The target is a small bacterial protein with a type-2 cupin domain. The site combines β-strands and loops, with a largely hydrophobic patch and a group of acidic side chains.

Target sequence: MELKHFPAVDAVTFDSDKVKGVSGRVLIGKDDGAGHFCMRLFEIEPGGYTPRHSHDWEHEMFFHQGEGEVLGNGAWNAVRPGSVIYMPGGEEHQIRNTGTTPLVVVCLVPSFAPEM

The binder is an antibody Fv, and it starts as: VH: EVQLLESGGGLVQPGGSLRLSCAASGFLLFTYDMSWVRQAPGKGLEWVSSILAFWDVEYYADSVKGRFTISRDNSKNTLYLQMNSLRAEDTAVYYCARIKRLKNKLFGPFDVWGQGTTVTVSS VL: QAVLTQPASLSASPGASASLTCTLRSGISVGDYYIYWYQQKPGSPPQYLLRYYSDSNKQQGSGVPSRFSGSKDASANAGILLISGLQSEDEADYYCMINHGNATVFGGGTKLTVL

Co-folded model of the target and the binder:
């Protein structure tokens, strides 16, 4: 059994042309013995965003904190604490923080996808 | 057997363009961070660019920003370096390298290197 | 000021030890960085040797002999590659490397001659 508190898990910060103000944590992944899913947590600063892209694997997302928008099915959709999303493979998507506090999302992907 | 094989080098005039390729075998390129490193004749190693497996985030040395573009084609298991507005100082052997990313860090060591492809920029 | 400074050359006798230094510029501390080392022989690509952060956080590259080891000299703000029991095949160029911000930075390299 692996029990963790997510703020104690080391984060990697991303800041480039495609991604702004994002830090990511691999909460539970291959190094923990997880063979089917990888659980990541992303924190997105106000005005920050993830890349706008698509790929072959799906996401399952749970929004833990903050307010923002998710691009899906060609439109921006509001999210708030407790929002859940299934993002199918092949669908173009992006998350942006339209609020004034950190947007915190838990994101699951299949184990064959890049963890971080 | 893990291998990287560069191609696309050659002689080009200043202001010209070249596209380098790096074919990966023995591993899935999209699962690794990748890098280009160059070495001018008789000089040391100089990092050029890296691309992360995660989100295809791209990083560039200041000396090449705005002129070079790193990319990859996962269906061909191939990394690319598009070099535009070439200058004499870009003359070098260009190596493709695989990054073995450290747990919870942005980067790591270059654990696999190709044999390199030579780019000569000369009038 | 260069981020990493290495002496251009170093000579040592077979069977002796060589200590190759990689000095970080003022304003950054060697204690905060993983120091990576690479060997390059003429006409060949570089090869990864090892990384060093601390005695409890280090890694030898695949197939790299244990006579190659890393350390740090905090008072000199430097990473160190120690090669003991020098052999003629150790004659090569040696590069240190760090990740600094969003960039990867190499030292200028040291040519080791075994005489």
């Amino acid at each position: 059994m692996e029990l963790k508190h997510f703020p104690a898990v080391d984060a990697v910060t991303f800041d480039s042309d495609k991604v702004k103000g994002v830090s990511g944590r691999v909460l539970i992944g291959k190094d923990d013995g997880a063979g089917h899913f990888c659980m990541r947590l992303f924190e997105i600063e106000p005005g920050g965003y993830t890349p706008r892209h698509s790929h072959d694997w799906e996401h399952e997302m749970f929004f833990h904190q903050g307010e923002g928008e998710v691009l899906g099915n060609g439109a921006w959709n509001a999210v708030r604490p407790g929002s859940v999303i299934y993002m199918p493979g092949g669908e173009e998507h992006q998350i942006r923080n339209t609020g004034t506090t950190p947007l915190v999302v838990v994101c699951l992907v299949p184990s064959f996808a890049p963890e971080m | 057997e893990v291998q990287l094989l560069e191609s696309g080098g050659g002689l080009v005039q200043p202001g010209g363009s070249l596209r380098l390729s790096c074919a990966a075998s023995g591993f899935l390129l999209f699962t690794y961070d990748m890098s280009w490193v160059r070495q001018a004749p008789g000089k040391g190693l100089e990092w050029v660019s890296s691309i992360l497996a995660f989100w295809d985030v791209e990083y560039y040395a200041d000396s090449v920003k705005g002129r070079f573009t790193i990319s990859r084609d996962n269906s061909k298991n191939t990394l690319y370096l598009q070099m535009n507005s070439l200058r004499a100082e870009d003359t070098a052997v260009y190596y493709c390298a695989r990054i073995k990313r450290l747990k919870n860090k942005l980067f790591g060591p270059f654990d696999v290197w190709g044999q390199g492809t030579t780019v000569t920029v000369s009038s | 000021q260069a981020v990493l400074t290495q002496p251009a050359s170093l000579s040592a006798s077979p069977g002796a030890s060589a200590s190759l230094t990689c000095t970080l510029r003022s304003g950054i501390s060697v204690g905060d960085y993983y120091i990576y080392w690479y060997q390059q022989k003429p006409g060949s690509p570089p090869q990864y040797l090892l990384r060093y952060y601390s005695d409890s956080n280090k890694q030898q590259g695949s197939g790299v002999p244990s006579r190659f080891s890393g350390s740090k000299d905090a008072s000199a703000n430097a990473g160190i590659l120690l090669i003991s029991g020098l052999q003629s095949e150790d004659e090569a160029d040696y590069y240190c490397m760090i990740n600094h911000g969003n960039a990867t930075v190499f030292g200028g390299g040291t040519k080791l001659t075994v005489l």

Residues are numbered sequentially along each chain rather than by an antibody convention. All structures and outcomes here come from computed predictions of the interface, and no affinity has been measured.

At the start, heavy-chain L52, F54 and W55 in CDR-H2 gather around target F14, while heavy-chain E58 pairs with target K18. In CDR-H3, heavy-chain K103, N104 and L106 meet target D31, D10 and V12, respectively.

The first round tries heavy-chain N104V in CDR-H3, which is predicted to diminish binding. The asparagine rests against target D10, whereas the valine cannot be placed with confidence. A branched, nonpolar side chain may suit this acidic neighbour poorly, but the model offers little to go on. The starting sequence remains the working design.

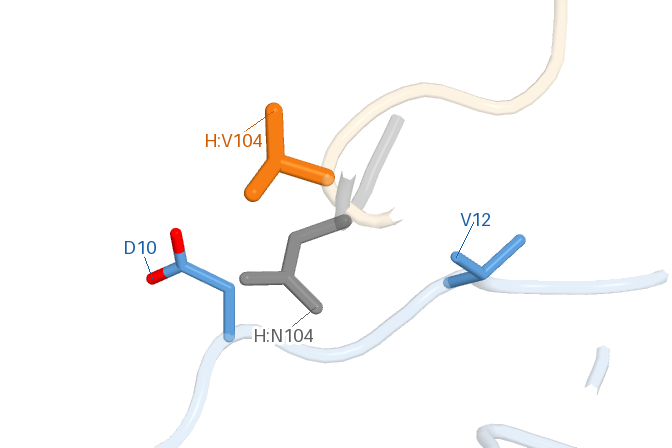
Heavy-chain N104V beside target D10 and V12, with the old side chain in gray, the new one in orange and target residues in blue. These views use one predicted model apiece and draw its polar contacts as dashes; the text goes by what most predictions agree on, which may be fewer bonds.

Heavy-chain T31Q, in CDR-H1, is predicted to boost binding. The threonine has no lasting contact with the target, but the longer glutamine reaches the backbone of target F112 and hydrogen-bonds to it. Heavy-chain F30, A53 and K103 also gain packing against target W57, P114 and V26, respectively. These gains apparently outweigh the losses: heavy-chain F54 leaves target E115, heavy-chain V57 leaves target V19, and heavy-chain K103 gives up its salt bridge to target D31. The mutation is carried forward.

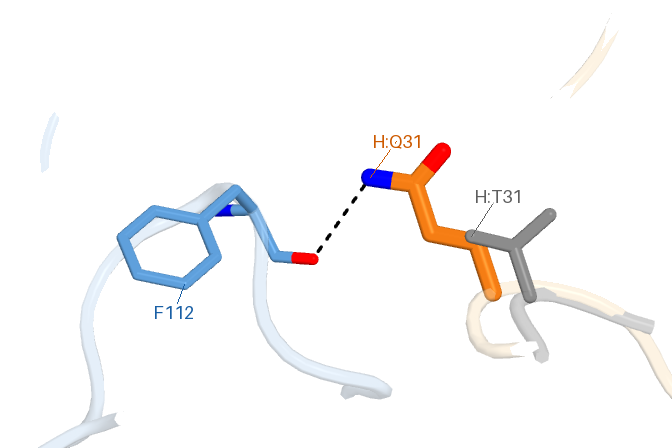
Heavy-chain T31Q with target F112.

Next comes heavy-chain N104G, which is predicted to destabilize the complex. In the current working design, the asparagine lies against target D10 and V26 and hydrogen-bonds to their backbones. Glycine has no side-chain amide to offer and only grazes target D10, A11 and V12. Its neighbours suffer too, as heavy-chain K103 leaves target V26 and heavy-chain K105 loses a salt bridge to target D10. The asparagine may therefore help hold this stretch of the loop in place, and it stays.

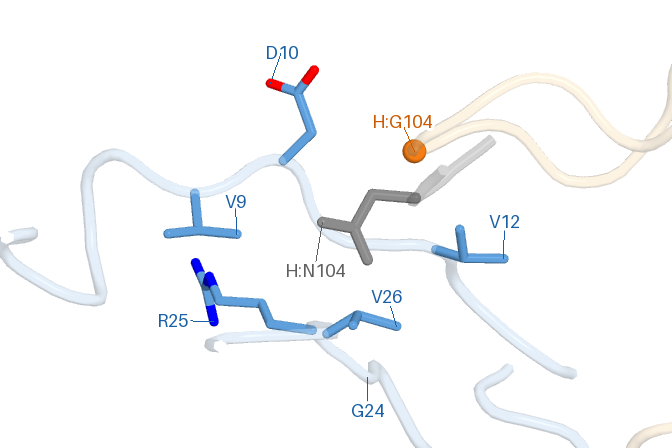
Heavy-chain N104G among target V9, D10, V12, G24, R25 and V26.

In CDR-H2, heavy-chain W55I is predicted to diminish binding. The tryptophan spreads across target F14, V19, V22, F42, T50, P51 and H53. Of these, isoleucine keeps only F14, V19 and P51, and heavy-chain F54 also slips off target F14. Being hydrophobic is probably not enough on a surface that accommodates a broad, flat indole, and the mutation is dropped.

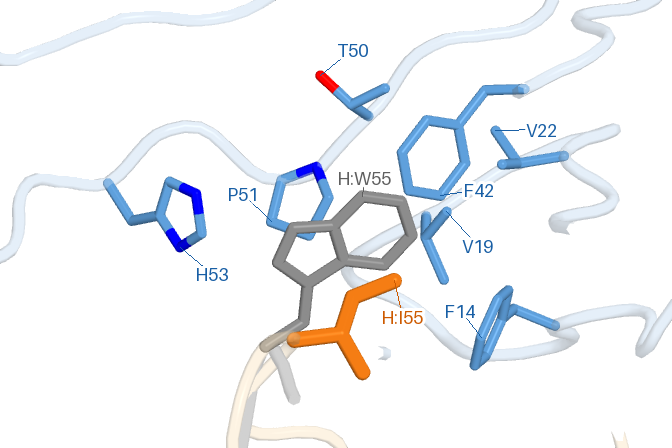
Heavy-chain W55I with target F14, V19, V22, F42, T50, P51 and H53.

Heavy-chain W55V, at the same position, is predicted to destabilize the complex. Valine reaches just target P51 and H53, giving up the rest of the tryptophan's footprint, including the rings of target F14 and F42. Farther away, heavy-chain K103 stops packing against target D31. Lost hydrophobic burial is the likely cost, and the working design keeps its tryptophan.

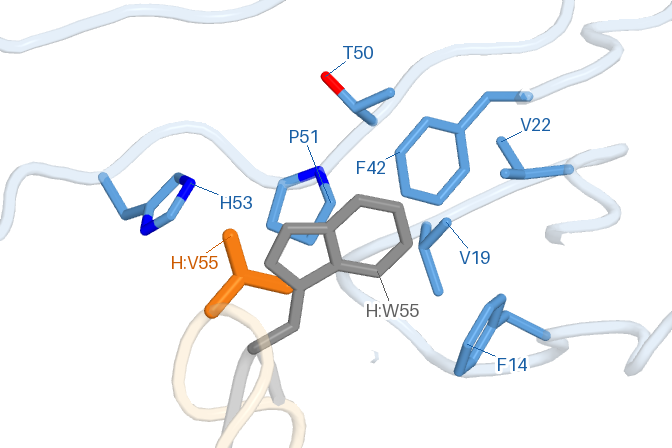
Heavy-chain W55V amid target F14, V19, V22, F42, T50, P51 and H53.

The following round makes heavy-chain Y59K in CDR-H2, a mutation predicted to diminish binding. The tyrosine only brushes target F14, and the lysine finds no steady partner. Elsewhere, heavy-chain F54 and L106 gain contact with target E115 and F14, and heavy-chain K103 recovers its salt bridge to target D31. Against that, heavy-chain L52, R101 and K103 lose their packing with target F14, M116 and V26, respectively. This mixed picture does not clearly explain the result. The tyrosine is retained.

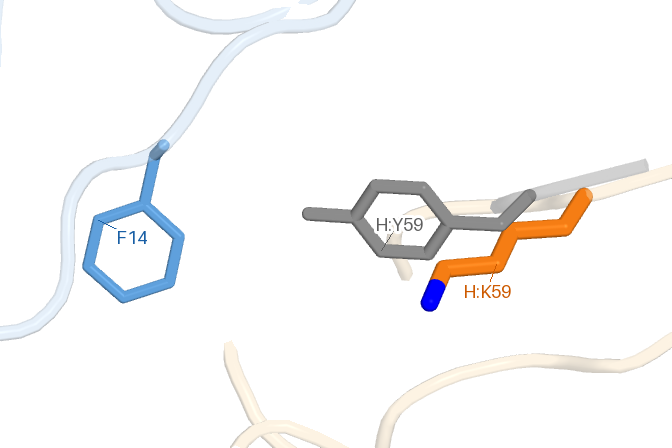
Heavy-chain Y59K next to target F14.

Heavy-chain K103R, in CDR-H3, is predicted to stabilize the complex. The lysine lies along target V26 and D31 and forms a salt bridge with target D32. Arginine preserves all of that and adds salt bridges to target D31 and E115. Its wide guanidinium group can engage several carboxylates at once, which plausibly suits this acidic cluster better than lysine's compact amine. The positive charge of target K4 is close by in both cases. The arginine joins the working design.

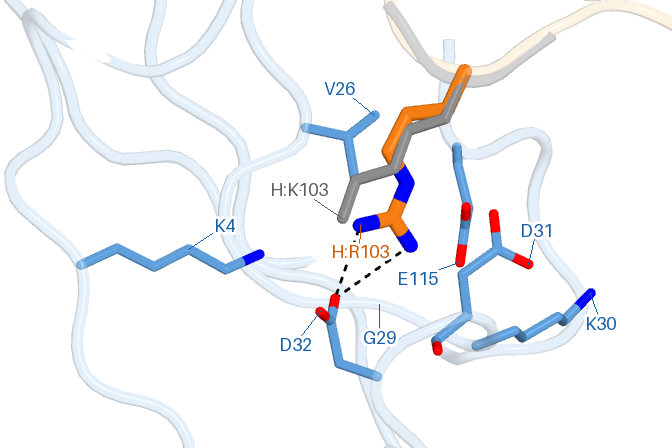
Heavy-chain K103R with target K4, V26, D31, D32 and E115 among the surrounding residues.

Back in CDR-H2, heavy-chain V57L is predicted to boost binding. Valine merely skims target F14, S16 and V19, while leucine, longer by a carbon, settles against target F14, K18 and V19. Heavy-chain L52 loses its own contact with target F14, but the extra nonpolar reach seems to more than compensate. The leucine is kept.

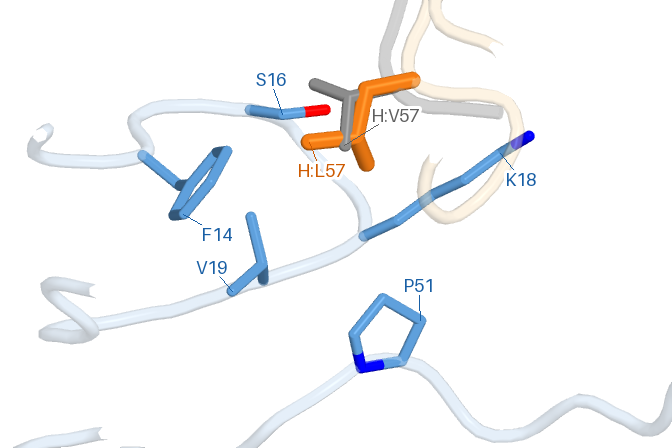
Heavy-chain V57L near target F14, S16, K18, V19 and P51.

Heavy-chain F54G, in the same loop, is predicted to stabilize the complex. The phenyl ring sits against target F14, F42 and M116, whereas glycine makes only glancing contact with target H53, W57, P114 and M116. The gains lie elsewhere: heavy-chain L57 meets target S16, heavy-chain L106 meets target F14, and light-chain N102 in CDR-L3 meets target D15. Meanwhile, heavy-chain R101 loses its packing and backbone hydrogen bond with target M116, and heavy-chain K105 loses its salt bridge to target D10. Removing the ring may let the surrounding loops seat better, although the contacts alone do not settle the question. The glycine is carried forward.

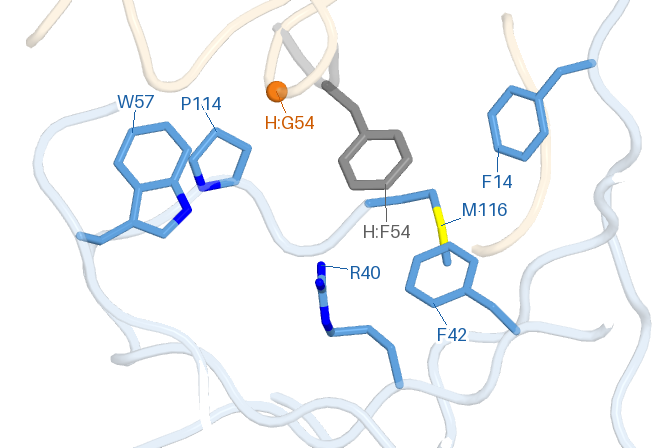
Heavy-chain F54G with target F14, R40, F42, W57, P114 and M116.

The next mutation, heavy-chain N104I, is predicted to diminish binding sharply. By now the asparagine packs against target D10, R25 and V26, with hydrogen bonds to the backbones of D10 and V26. Isoleucine retains only the packing with target D10, and heavy-chain L57 also loses target K18. A bulky hydrocarbon facing polar backbone groups probably leaves them without partners. The working design is unchanged.

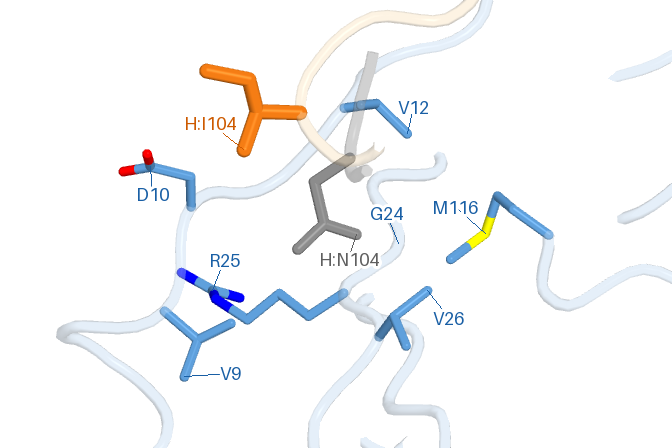
Heavy-chain N104I among target V9, D10, V12, G24, R25, V26 and M116.

Heavy-chain N104S is predicted to destabilize the complex. Serine still touches target D10, but it makes neither backbone hydrogen bond and loses target R25 and V26. Polarity alone appears insufficient, since a short hydroxyl lacks the reach and geometry of the amide. Asparagine stays in place.

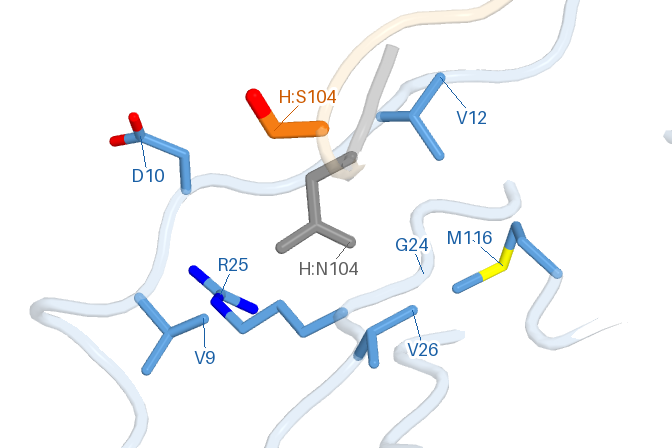
Heavy-chain N104S beside target V9, D10, V12, G24, R25, V26 and M116.

One position earlier, heavy-chain R103G is predicted to destabilize the complex severely. Glycine has no persistent contact, so the salt bridges to target D31, D32 and E115 vanish along with the packing against target V26 and D31. Heavy-chain N104 also comes away from target R25 and V26, losing its hydrogen bond to the latter. The arginine thus seems to position its neighbour as well as pair with the acids, and it is retained.

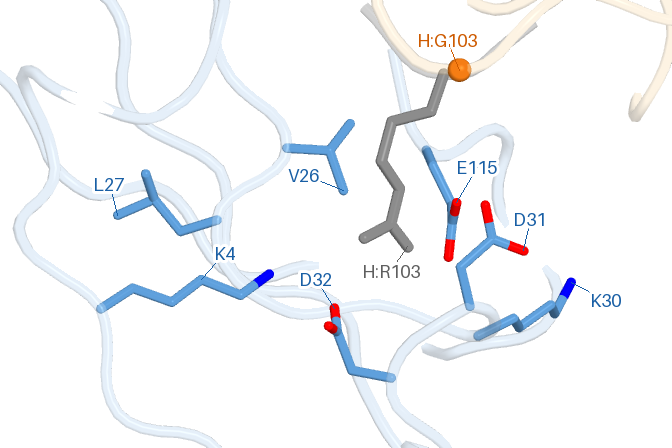
Heavy-chain R103G with target K4, V26, L27, K30, D31, D32 and E115.

Heavy-chain W55T, in CDR-H2, is predicted to diminish binding. Threonine holds target P51 and H53 but surrenders target F14, V22, F42 and T50. The backbone of heavy-chain G54 gains a hydrogen bond to target H53, and heavy-chain L57 trades target S16 and K18 for P51. Light-chain N102 loses a hydrogen bond to target D15. The new contacts apparently cannot replace the indole, and the mutation is set aside.

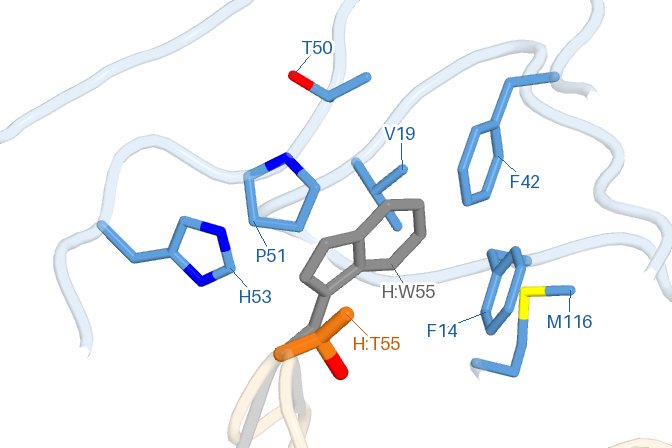
Heavy-chain W55T near target F14, V19, F42, T50, P51, H53 and M116.

In CDR-H3, heavy-chain R103N is predicted to diminish binding. Shorter than arginine and neutral, asparagine only brushes target V26, D31 and E115 and cannot form the salt bridges. Heavy-chain N104 loses target R25 as well. This position probably needs both length and positive charge, and the working design keeps arginine.

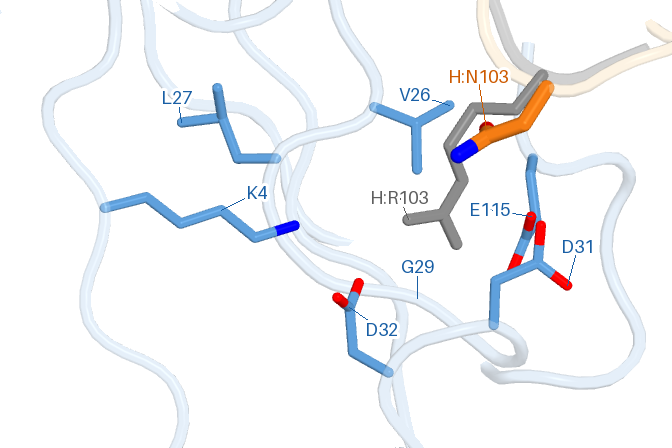
Heavy-chain R103N with target K4, V26, L27, G29, D31, D32 and E115.

Heavy-chain W55G is predicted to destabilize the complex. The tryptophan's broad contact shrinks to a faint touch on target P51 and H53. Heavy-chain L57 and light-chain N102 also lose their packing with target S16 and D15, respectively. As with the other smaller residues tried here, incomplete cover of the hydrophobic patch is the likely cause, and the mutation is not kept.

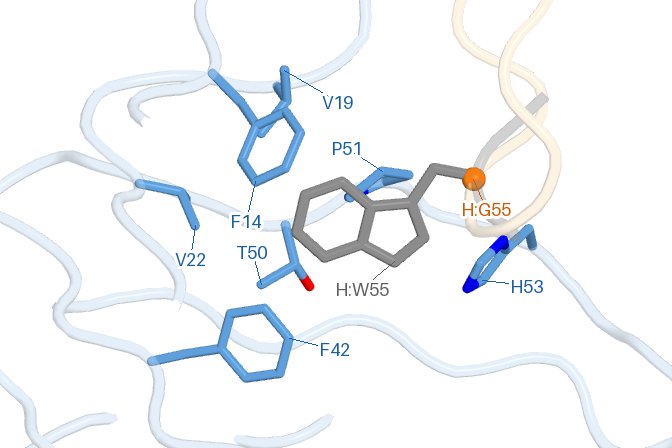
Heavy-chain W55G amid target F14, V19, V22, F42, T50, P51 and H53.

The best design overall carries heavy-chain T31Q, F54G, V57L and K103R, with the light chain unchanged. Together these mutations are predicted to boost binding greatly over the start, and the interface is modelled with confidence.

Its sequence is: VH: EVQLLESGGGLVQPGGSLRLSCAASGFLLFQYDMSWVRQAPGKGLEWVSSILAGWDLEYYADSVKGRFTISRDNSKNTLYLQMNSLRAEDTAVYYCARIKRLRNKLFGPFDVWGQGTTVTVSS VL: QAVLTQPASLSASPGASASLTCTLRSGISVGDYYIYWYQQKPGSPPQYLLRYYSDSNKQQGSGVPSRFSGSKDASANAGILLISGLQSEDEADYYCMINHGNATVFGGGTKLTVL

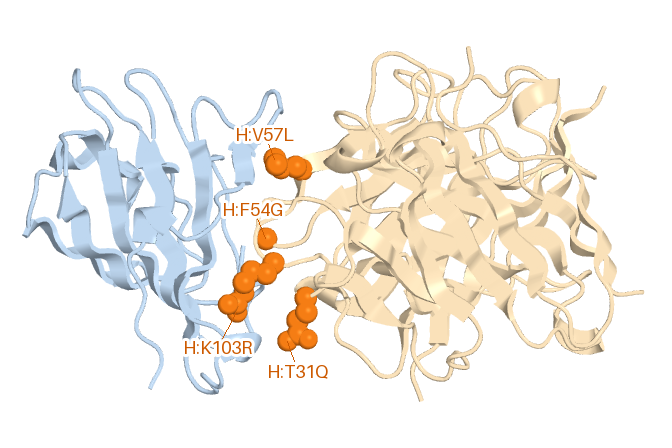
The whole final complex, with the target in pale blue, the binder in pale orange and the side chains that differ from the start as orange spheres.

Against this target, the predictions favor a large aromatic anchor in CDR-H2 and a charged, polar grip in CDR-H3. Heavy-chain W55 covers the patch around target F14, F42 and P51. Heavy-chain R103 supplies a long, positive side chain for target D31, D32 and E115, and heavy-chain N104 offers an amide to the backbone of target D10 and V26.

Around these anchors, the models prefer glutamine at heavy-chain 31 to reach the backbone of target F112, leucine at heavy-chain 57 to lie against target F14 and V19, and glycine over phenylalanine at heavy-chain 54. They also prefer tyrosine to lysine at heavy-chain 59, which in the best design hydrogen-bonds to the backbone of target D15. Heavy-chain F30, A53, E58 and L106 and light-chain N102 add contacts, though no round tests them. The changes the predictions disfavor most consistently are shrinking heavy-chain W55, removing the charge and reach of heavy-chain R103, and replacing the amide of heavy-chain N104 with something smaller or hydrophobic.